Side-chain swaps in a nanobody designed against a B30.2/SPRY protein

The starting design was a 122-residue nanobody, modelled with all three of its binding loops (CDRs) against a B30.2/SPRY domain-containing protein from Percomorphaceae. Nothing was measured in the laboratory: every structure and outcome here was computed.

Target sequence: MDRWTDNSSSHTVSLLDHGGPQRLTPGLRKLNRKLQLSDNNRKVTRVEEVQSYPDHPDRFKNCPQLLCRNGLTGRCYWEVEWRGRVFVSVSYRGVRRKGNSDDCVFGWNNQSWSLSCSDGRYSVCHNNRQTPISLSSVSHRVSVYVDCPAGSLSFYSVSSDKLIHLHTFNTTFTEPLYPGFLIWPGSSLSLCSVKV

Starting design: EVQLQASGGGFVQPGGSLRLSCAASGAILDSFSAGWFRQAPGKEREFVSAISGDVRGTHYYADSVKGRFTISRDNSKNTVYLQMNSLRAEDTATYYCAWSFFLSSLGNARYWGQGTQVTVSS

Predicted structure:
């Protein structure tokens, strides 16, 4: 069904504007060693055992995060399904990979924007400024729409083929954006197929 | 901006109890590890207790306070607590709360409260 229709908001997303839903590819060299991929690299799970991934300068050393390989420069849309506690984010490539912890965390620096999802609430964060999102319930499926030339980044909750707008950041993007995820212990996230 | 407010200190006789609070604004606690440190005059700041920021909320204690202190959190009030029982003179210190996304970084956390004084004396 058409998940691009916004029944309750002025924020409208059109698949025709960007040539269809964005297929995301996790960056295997950037994956933190506490994260494990499954389901043909479409599901990421936080695990307790440190994985034996090779060293790489781009690998997140201390943050349980990953970036996808998709450098976004146009209008892009994707959906994820999550369990537990996750951040669903976009970031510039230059986000810190090691060292001091808070600078790595998506949304808690000036290089990234993040939607925090947990079983009690949503919130959004950029540049160390966190804004709670008031909703009566939380869906385990969320989506991201970014219009890179326009500087618009929007987050939605997806429920029964409806998009419920959560938040829009308006800014100027000066570099390509990369989808990214932070996965807390006891948590997982799956990349979704989106029908056109 | 993130700001932490530590409170609940005071004067108490040995064997008494106090409850410290650390309330946050500008951030939602359920994404952070939080902890308590203390510093007595002329001594270095030392770890007291911590609670991890994950869904399990694992509790950690310094050996010197195990069995006497209990850390807890109330995410709806964005607050971390330290219940201190069976207080001793050596517990006298300024108590500081700290927040970090990573438990291992609490000792060098970006966000600290201003401290609250605990004095245990007869």
């Amino acid at each position: 069904m058409d998940r691009w229709t916004d029944n309750s908001s002025s924020h409208t997303v059109s698949l025709l504007d960007h040539g269809g839903p964005q297929r995301l590819t996790p960056g295997l060299r950037k994956l933190n060693r506490k994260l494990q991929l499954s389901d043909n690299n479409r599901k990421v799970t936080r695990v307790e055992e440190v994985q034996s991934y090779p060293d790489h300068p781009d690998r997140f050393k201390n943050c349980p995060q990953l970036l996808c390989r998709n450098g976004l420069t146009g209008r892009c849309y994707w959906e994820v399904e999550w369990r537990g506690r996750v951040f669903v984010s976009v970031s510039y490539r230059g986000v810190r990979r090691k060292g001091n912890s808070d600078d790595c965390v998506f949304g808690w620096n000036n290089q990234s924007w993040s939607l925090s999802c947990s079983d009690g609430r949503y919130s959004v964060c950029h540049n160390n400024r966190q804004t709670p999102i008031s909703l009566s319930s939380v869906s385990h499926r969320v989506s991201v729409y970014v219009d890179c030339p326009a500087g618009s980044l929007s987050f939605y909750s997806v429920s029964s083929d409806k998009l419920i707008h959560l938040h829009t950041f308006n800014t100027t993007f000066t570099e390509p954006l990369y989808p990214g995820f932070l996965i807390w212990p006891g948590s997982s996230l799956s990349l979704c197929s989106v029908k056109v | 901006e993130v700001q932490l407010q530590a409170s609940g200190g005071g004067f108490v006789q040995p064997g008494g109890s106090l409850r410290l609070s650390c309330a946050a604004s500008g951030a939602i606690l359920d994404s952070f590890s939080a902890g308590w440190f203390r510093q007595a005059p002329g001594k270095e700041r030392e770890f007291v207790s911590a609670i991890s920021g994950d869904v399990r909320g694992t509790h950690y204690y310094a050996d010197s306070v195990k069995g006497r202190f209990t850390i807890s959190r109330d995410n709806s009030k964005n607050t971390v607590y330290l219940q201190m029982n069976s207080l001793r003179a050596e517990d006298t210190a300024t108590y500081y709360c700290a927040w970090s996304f990573f438990l291992s970084s609490l000792g060098n956390a970006r966000y600290w409260g201003q401290g609250t004084q605990v004095t245990v004396s007869s």

Residues are numbered sequentially along each chain, not by an antibody scheme. In CDR1, Ile28 lay against target Arg121 and Pro132, Asp30 formed a salt bridge with that arginine, and Ser31 touched target Phe87. CDR2 met target Arg85, Pro185 and Glu48. In CDR3, Phe101 sat among target Phe87, Asp102, Val105, Trp108 and Trp184, Phe102 rested on target Asn62, Cys63 and Val105, and Arg110 paired with target Asp103. Each trial made two swaps in the working design, meaning the best binder so far, and was judged against it.

Trial 1 changed Asp30 to Glu and Phe101 to Tyr. According to the prediction, this variant bound about as well as the starting design, which stayed in place. Glu30 kept the salt bridge to target Arg121 and added one to Arg85, while Tyr101 kept the ring's packing and hydrogen-bonded to target Trp108. Salt bridges lost at target Glu48 and Asp103 may have offset these gains.

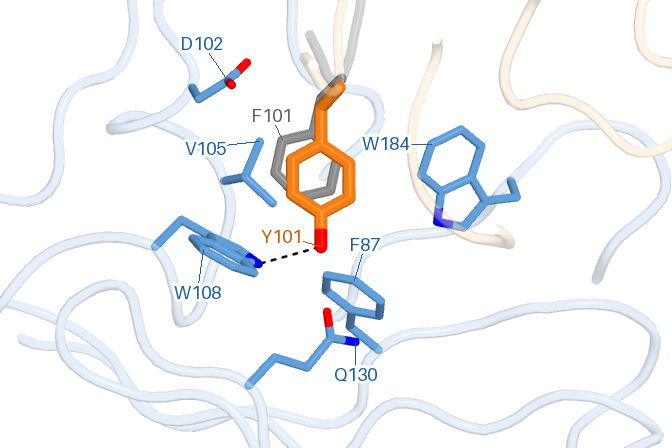
Phe101 to Tyr, with the old side chain gray, the new one orange, and target residues including Phe87, Trp108 and Trp184 blue. Dashes in these pictures mark polar contacts in a single prediction; the discussion ignores those that don't recur across predictions.

Trial 2 changed Ser31 to Phe and Arg110 to Lys. Our calculations indicated that the pair favored complex formation, and both swaps entered the working design. Where serine had touched only target Phe87, Phe31 spread across target Arg85, Val86, Phe87, Ser116, Ser118 and Trp184. Lys110 gave up arginine's salt bridge to target Asp103 and its hydrogen bond to Asn128. Covering a partly aromatic surface with a broad ring plausibly helped, although neither swap was tested alone.

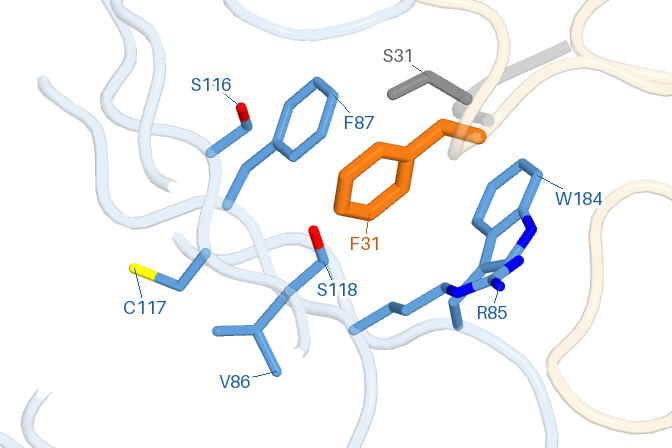
Ser31 to Phe, beside target Arg85, Phe87, Ser116 and Trp184.

Trial 3 changed Ser100 to Asn and Phe102 to Gln. Computationally, this binder bound far less favorably than the working design and was dropped. Ser100 had hydrogen-bonded to target Asp102, and Phe102 had covered a patch including target Cys63, Cys104 and Val105. The variant could not be placed reliably, so its contacts are unknown, but a polar amide would probably cover that patch poorly.

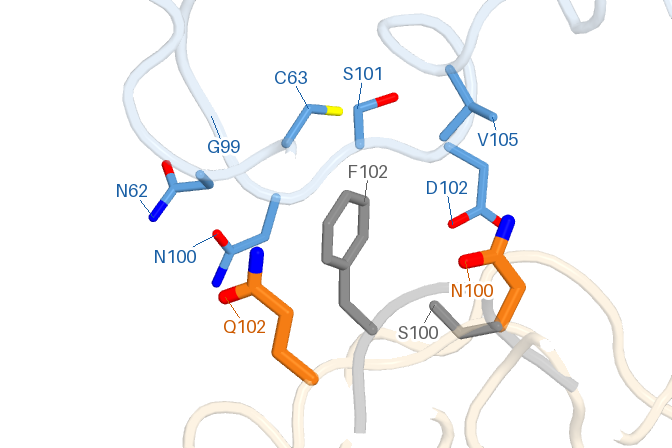
Phe102 to Gln and Ser100 to Asn, overlaid on the earlier design's pose near target Cys63, Asp102 and Val105.

In trial 4, introducing Phe101 to Lys and Tyr111 to Asn was predicted to lower binding sharply, and neither was kept. No trustworthy arrangement of the complex emerged. The swaps removed a ring nestled among target Phe87, Val105, Trp108 and Trp184, and a tyrosine that hydrogen-bonded to target Asn128. Burying lysine's charge among such hydrophobic neighbors would likely be costly.

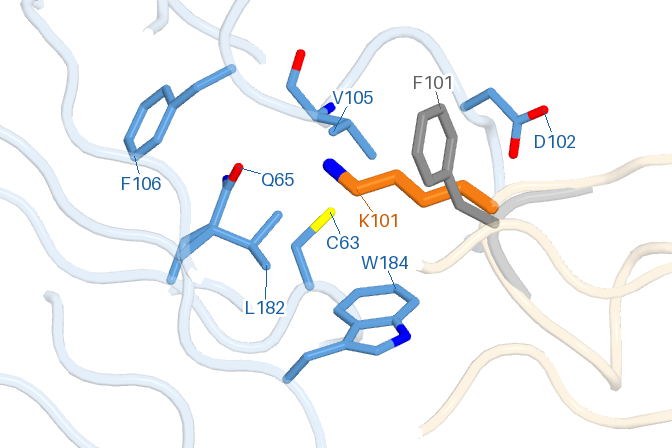
Phe101 to Lys, overlaid on the earlier design's pose near target Asp102, Val105, Leu182 and Trp184.

Trial 5 changed Asp54 to Phe and Phe101 to Ser. According to the prediction, the variant bound far worse than the working design, and it was discarded. Asp54 had rested on target Pro185, whereas Phe54 found no lasting partner. Ser101 preserved the backbone hydrogen bond to target Asp102 but none of the ring's packing, suggesting that this bond could not substitute for a large hydrophobic side chain.

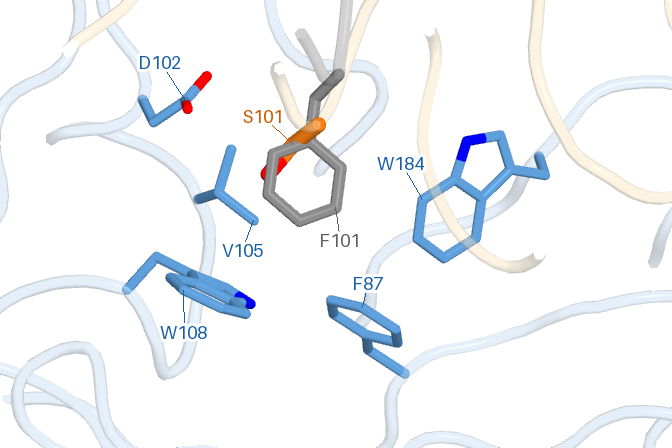
Phe101 to Ser, among target Phe87, Asp102, Val105, Trp108 and Trp184.

Trial 6 changed Gly26 to Ala and Val55 to Met. Our calculations indicated that the pair disfavored complex formation, so it was set aside. Local contacts offered no explanation: position 26 still grazed target Gln130, and position 55 still leaned on target Arg85. However, binder Phe101 traded packing against target Asp102 and Trp108 for Pro64 and Leu182, hinting that the added bulk shifted the binder.

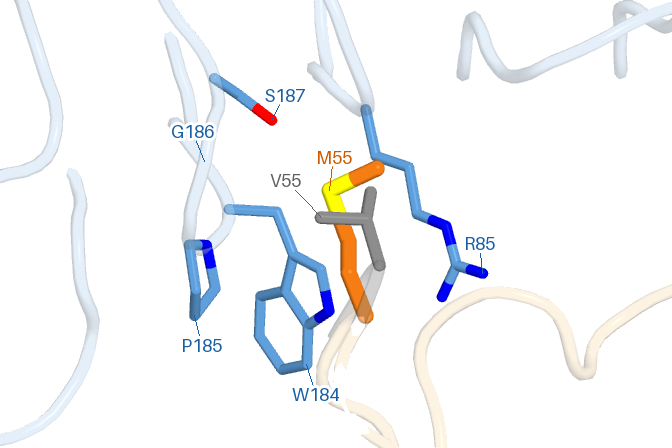
Val55 to Met, near target Arg85, Trp184 and Pro185.

Trial 7 changed Gly26 to Tyr and Arg56 to Asn. Computationally, this binder bound comparably to the working design, which was retained. Tyrosine only brushed target Gln130, as glycine had, and neither residue at 56 engaged the target steadily. Binder Lys110 gained a salt bridge to target Asp103 without evident net benefit.

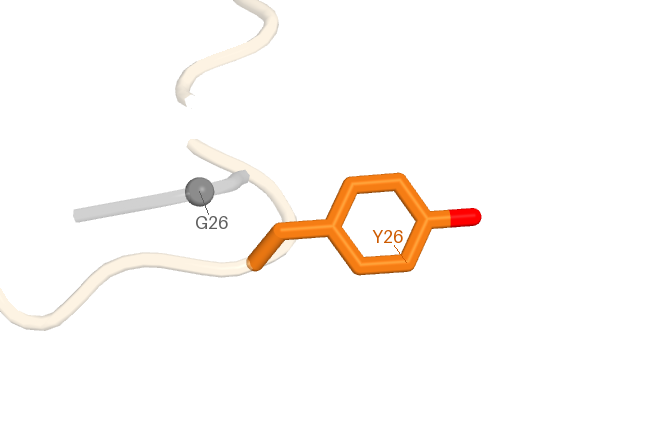
Gly26 to Tyr, with no target residue close enough to be drawn.

In trial 8, introducing Phe31 to Leu and Phe102 to Gly was predicted to lower binding, so both phenylalanines stayed. Leu31 merely skimmed target Arg85, Phe87 and Trp184, and Gly102 vacated the patch around target Cys63 and Val105. Binder Asp30 also lost its bonds to target Ser118 and Arg121. Thinner packing at either swapped position could account for the result.

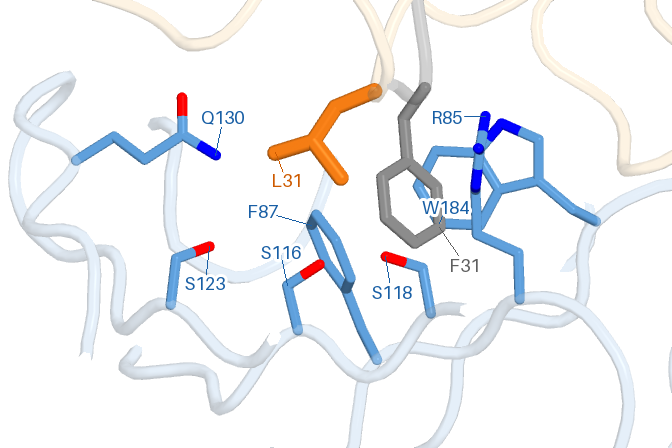
Phe31 to Leu, beside target Arg85, Phe87, Ser116 and Trp184.

Trial 9 combined Phe31 to Leu with Phe101 to Tyr. According to the prediction, the variant bound worse than the working design, and it was not kept. Leu31 contacted target Arg85, Phe87 and Trp184 but missed Val86, Ser116 and Ser118. Tyr101 gained target Leu182 while losing packing against Phe87, Asp102 and Trp108. Tyrosine had been tolerated in trial 1, which cast suspicion on leucine, though the surrounding sequence differed.

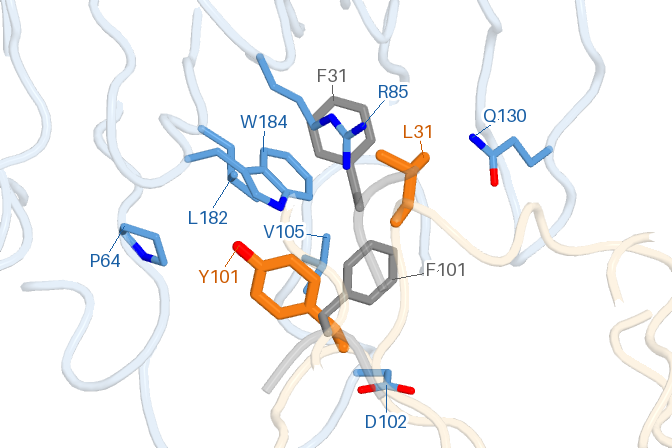
Phe101 to Tyr and Phe31 to Leu, with target Arg85, Val105, Leu182 and Trp184.

Trial 10 changed Asp30 to Asn and Ser105 to Thr. Our calculations indicated that these swaps disfavored complex formation, and both were dropped. Neutral Asn30 kept the backbone hydrogen bond to target Arg85 but lost the links to Ser118 and Arg121. Thr105 exchanged a hydrogen bond to the backbone of target Asn100 for one to Asp102, and pressed against target Asn100 and Ser101. The missing charge may have outweighed those additions.

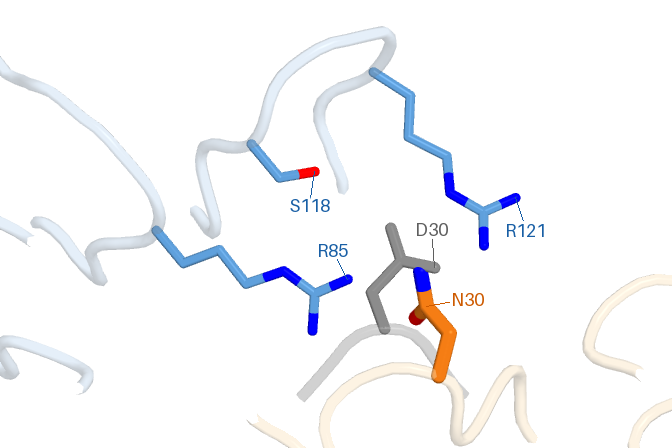
Asp30 to Asn, near target Arg85, Ser118 and Arg121.

Trial 11 changed Asp54 to Tyr and Phe102 to Asn. Computationally, this binder compared unfavorably with the working design and was set aside. Tyr54 lay on target Pro185 just as aspartate had. Asn102, however, made only glancing contacts and no longer covered target Cys63, Cys104 or Val105, consistent with that surface preferring a larger, less polar group.

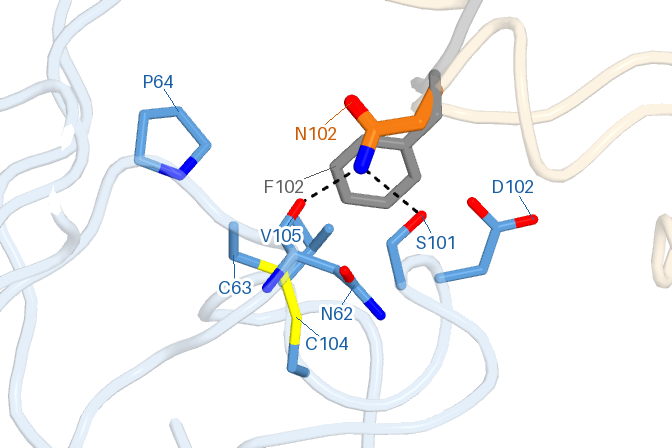
Phe102 to Asn, near target Asn62, Cys63, Ser101 and Val105.

In trial 12, introducing Asp30 to Ser and Asp54 to Tyr was predicted to weaken binding, leaving the working design unchanged. Tyr54 again maintained contact with target Pro185. Short, uncharged Ser30 scarcely reached target Arg85 and Arg121 and made none of aspartate's bonds. Together with trials 1 and 10, this suggested that these arginines favored an acidic partner, although Tyr54 could have contributed to the loss.

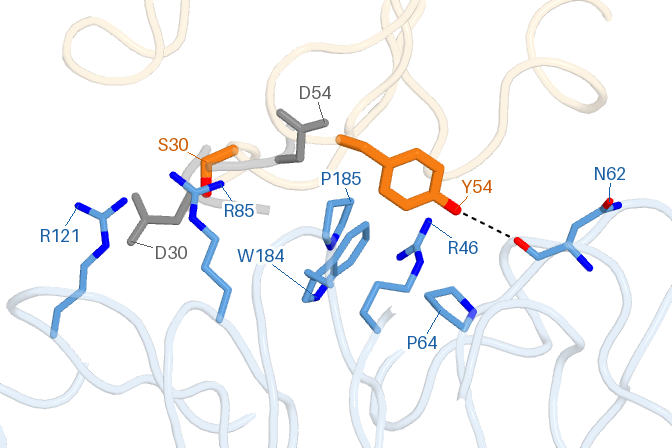
Asp54 to Tyr and Asp30 to Ser, with target Arg85, Arg121 and Pro185.

Trial 13 changed Ile28 to Thr and Ser100 to Leu. According to the prediction, the variant bound much like the working design, and it was not adopted. Thr28 kept the backbone hydrogen bond to target Gln130, while its packing moved from target Gln130 and Pro132 to Arg121. Leu100 lost serine's hydrogen bond to target Asp102. New contacts from binder Phe102 to target Pro64 and Trp184 may have compensated.

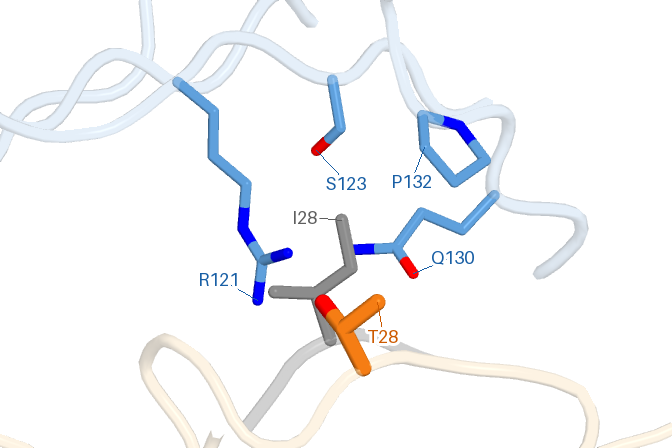
Ile28 to Thr, beside target Arg121, Ser123, Gln130 and Pro132.

Trial 14 changed Val55 to Gly and Arg56 to His. Our calculations indicated that the pair favored complex formation, and both swaps joined the working design. Gly55 only grazed target Arg85, against which valine had packed, and His56, like arginine, had no steady partner. Binder Lys110 paired with target Asp103, but that had also happened in poorer variants. The contacts therefore did not explain the gain; glycine may have let CDR2 settle with less strain.

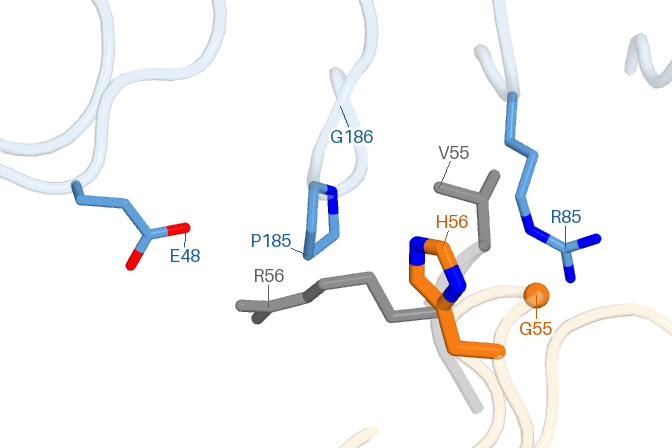
Val55 to Gly and Arg56 to His, near target Glu48, Arg85 and Pro185.

Trial 15 changed Phe102 to Ile and Ser105 to Asp. Computationally, this binder bound less favorably than the new working design and was dropped. Phe102 had spanned target Cys63, Pro64, Ser101, Val105 and Trp184, of which isoleucine retained only Ser101. Asp105 kept a hydrogen bond to that target serine and added one to its backbone. Hydrophobicity alone seemed insufficient at binder position 102, where a ring's reach probably mattered.

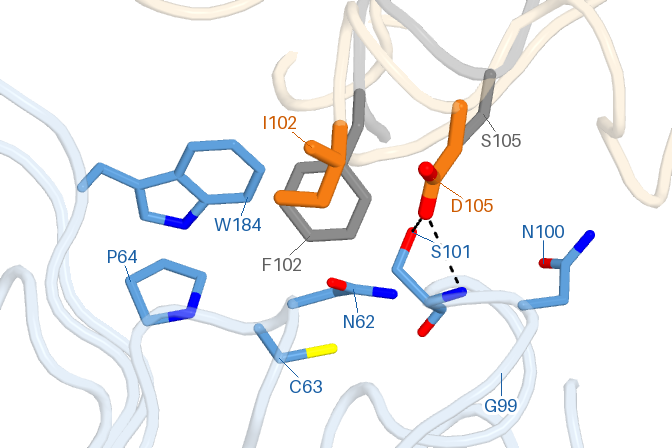
Phe102 to Ile and Ser105 to Asp, with target Cys63, Pro64, Ser101 and Trp184.

In trial 16, introducing Ile28 to Thr and His56 to Asp was predicted to lower binding, and neither was carried forward. Thr28 kept its contact with target Arg121 and its backbone hydrogen bond to Gln130, but stopped packing against the glutamine. Binder Phe31 lost touch with target Ser116. Position 56 made no stable contact before or after, so repulsion between Asp56 and target Glu48 remained only a possibility.

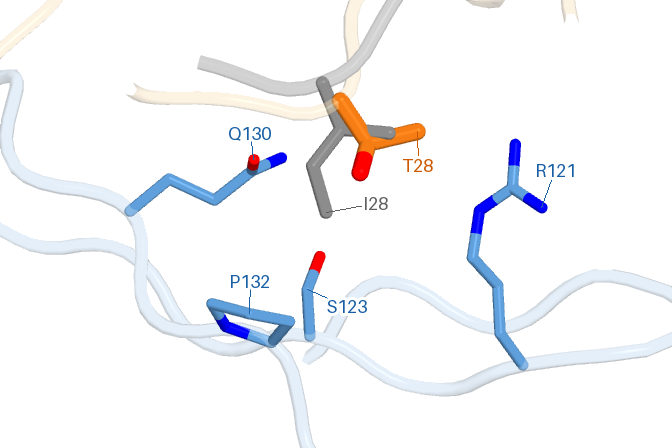
Ile28 to Thr, with target Arg121, Gln130 and Pro132.

Trial 17 changed Asn108 to Val and Tyr111 to Leu. According to the prediction, the variant bound far worse than the working design, and it was discarded. Binder Asn108 had brushed target Asn100, and Tyr111 had skimmed target Asp102, Trp108 and Asn128; neither replacement held a contact. Such light touches hardly explained so large a loss. Binder Phe101 also stopped packing against target Asp102 and Trp108, so the original residues may have supported the shape of CDR3.

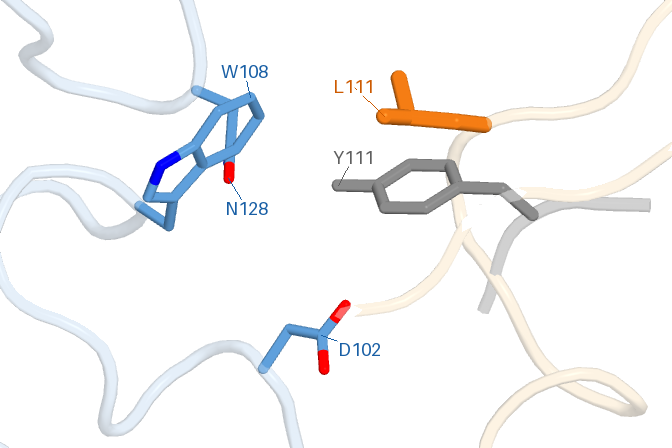
Tyr111 to Leu, near target Asp102, Trp108 and Asn128.

The best design overall came from trial 14 and carried Ser31 to Phe, Val55 to Gly, Arg56 to His and Arg110 to Lys. It was predicted to bind far better than the starting design, with moderate confidence in the modelled interface.

Final design: EVQLQASGGGFVQPGGSLRLSCAASGAILDFFSAGWFRQAPGKEREFVSAISGDGHGTHYYADSVKGRFTISRDNSKNTVYLQMNSLRAEDTATYYCAWSFFLSSLGNAKYWGQGTQVTVSS

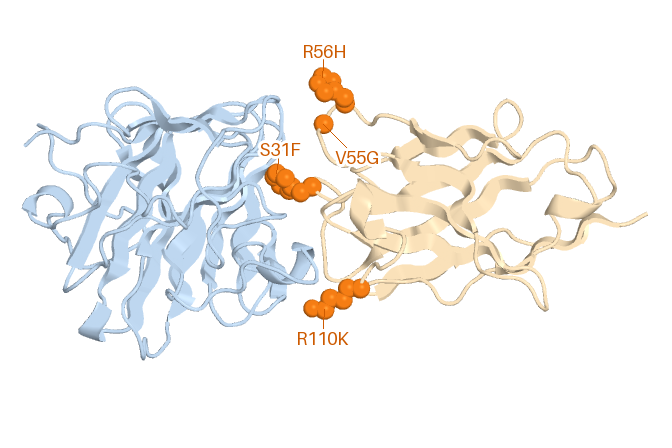
The whole final complex, with the target pale blue, the binder pale orange, and side chains that differ from the start as orange spheres.

For this target, the predictions favored an interface built on phenylalanines at binder positions 31, 101 and 102. The first covered target Arg85, Phe87 and Trp184, the second target Val105, Trp108 and Trp184, and the third the patch around target Cys63 and Pro64. Every variant that replaced one with a small, charged, amide or aliphatic residue fared worse, while tyrosine at 101 gave mixed results. The predictions also favored an acid at binder position 30, facing target Arg121.

Around that core, they favored Gly55 with His56 in CDR2 and keeping Asn108 and Tyr111 in CDR3, and they argued against variants bearing Met55, Asp56 or an aromatic residue at 54. Because swaps always came in pairs, each of these preferences remains an inference. Across the trials, added hydrogen bonds and salt bridges did not rescue predicted binding once one of the central rings was gone.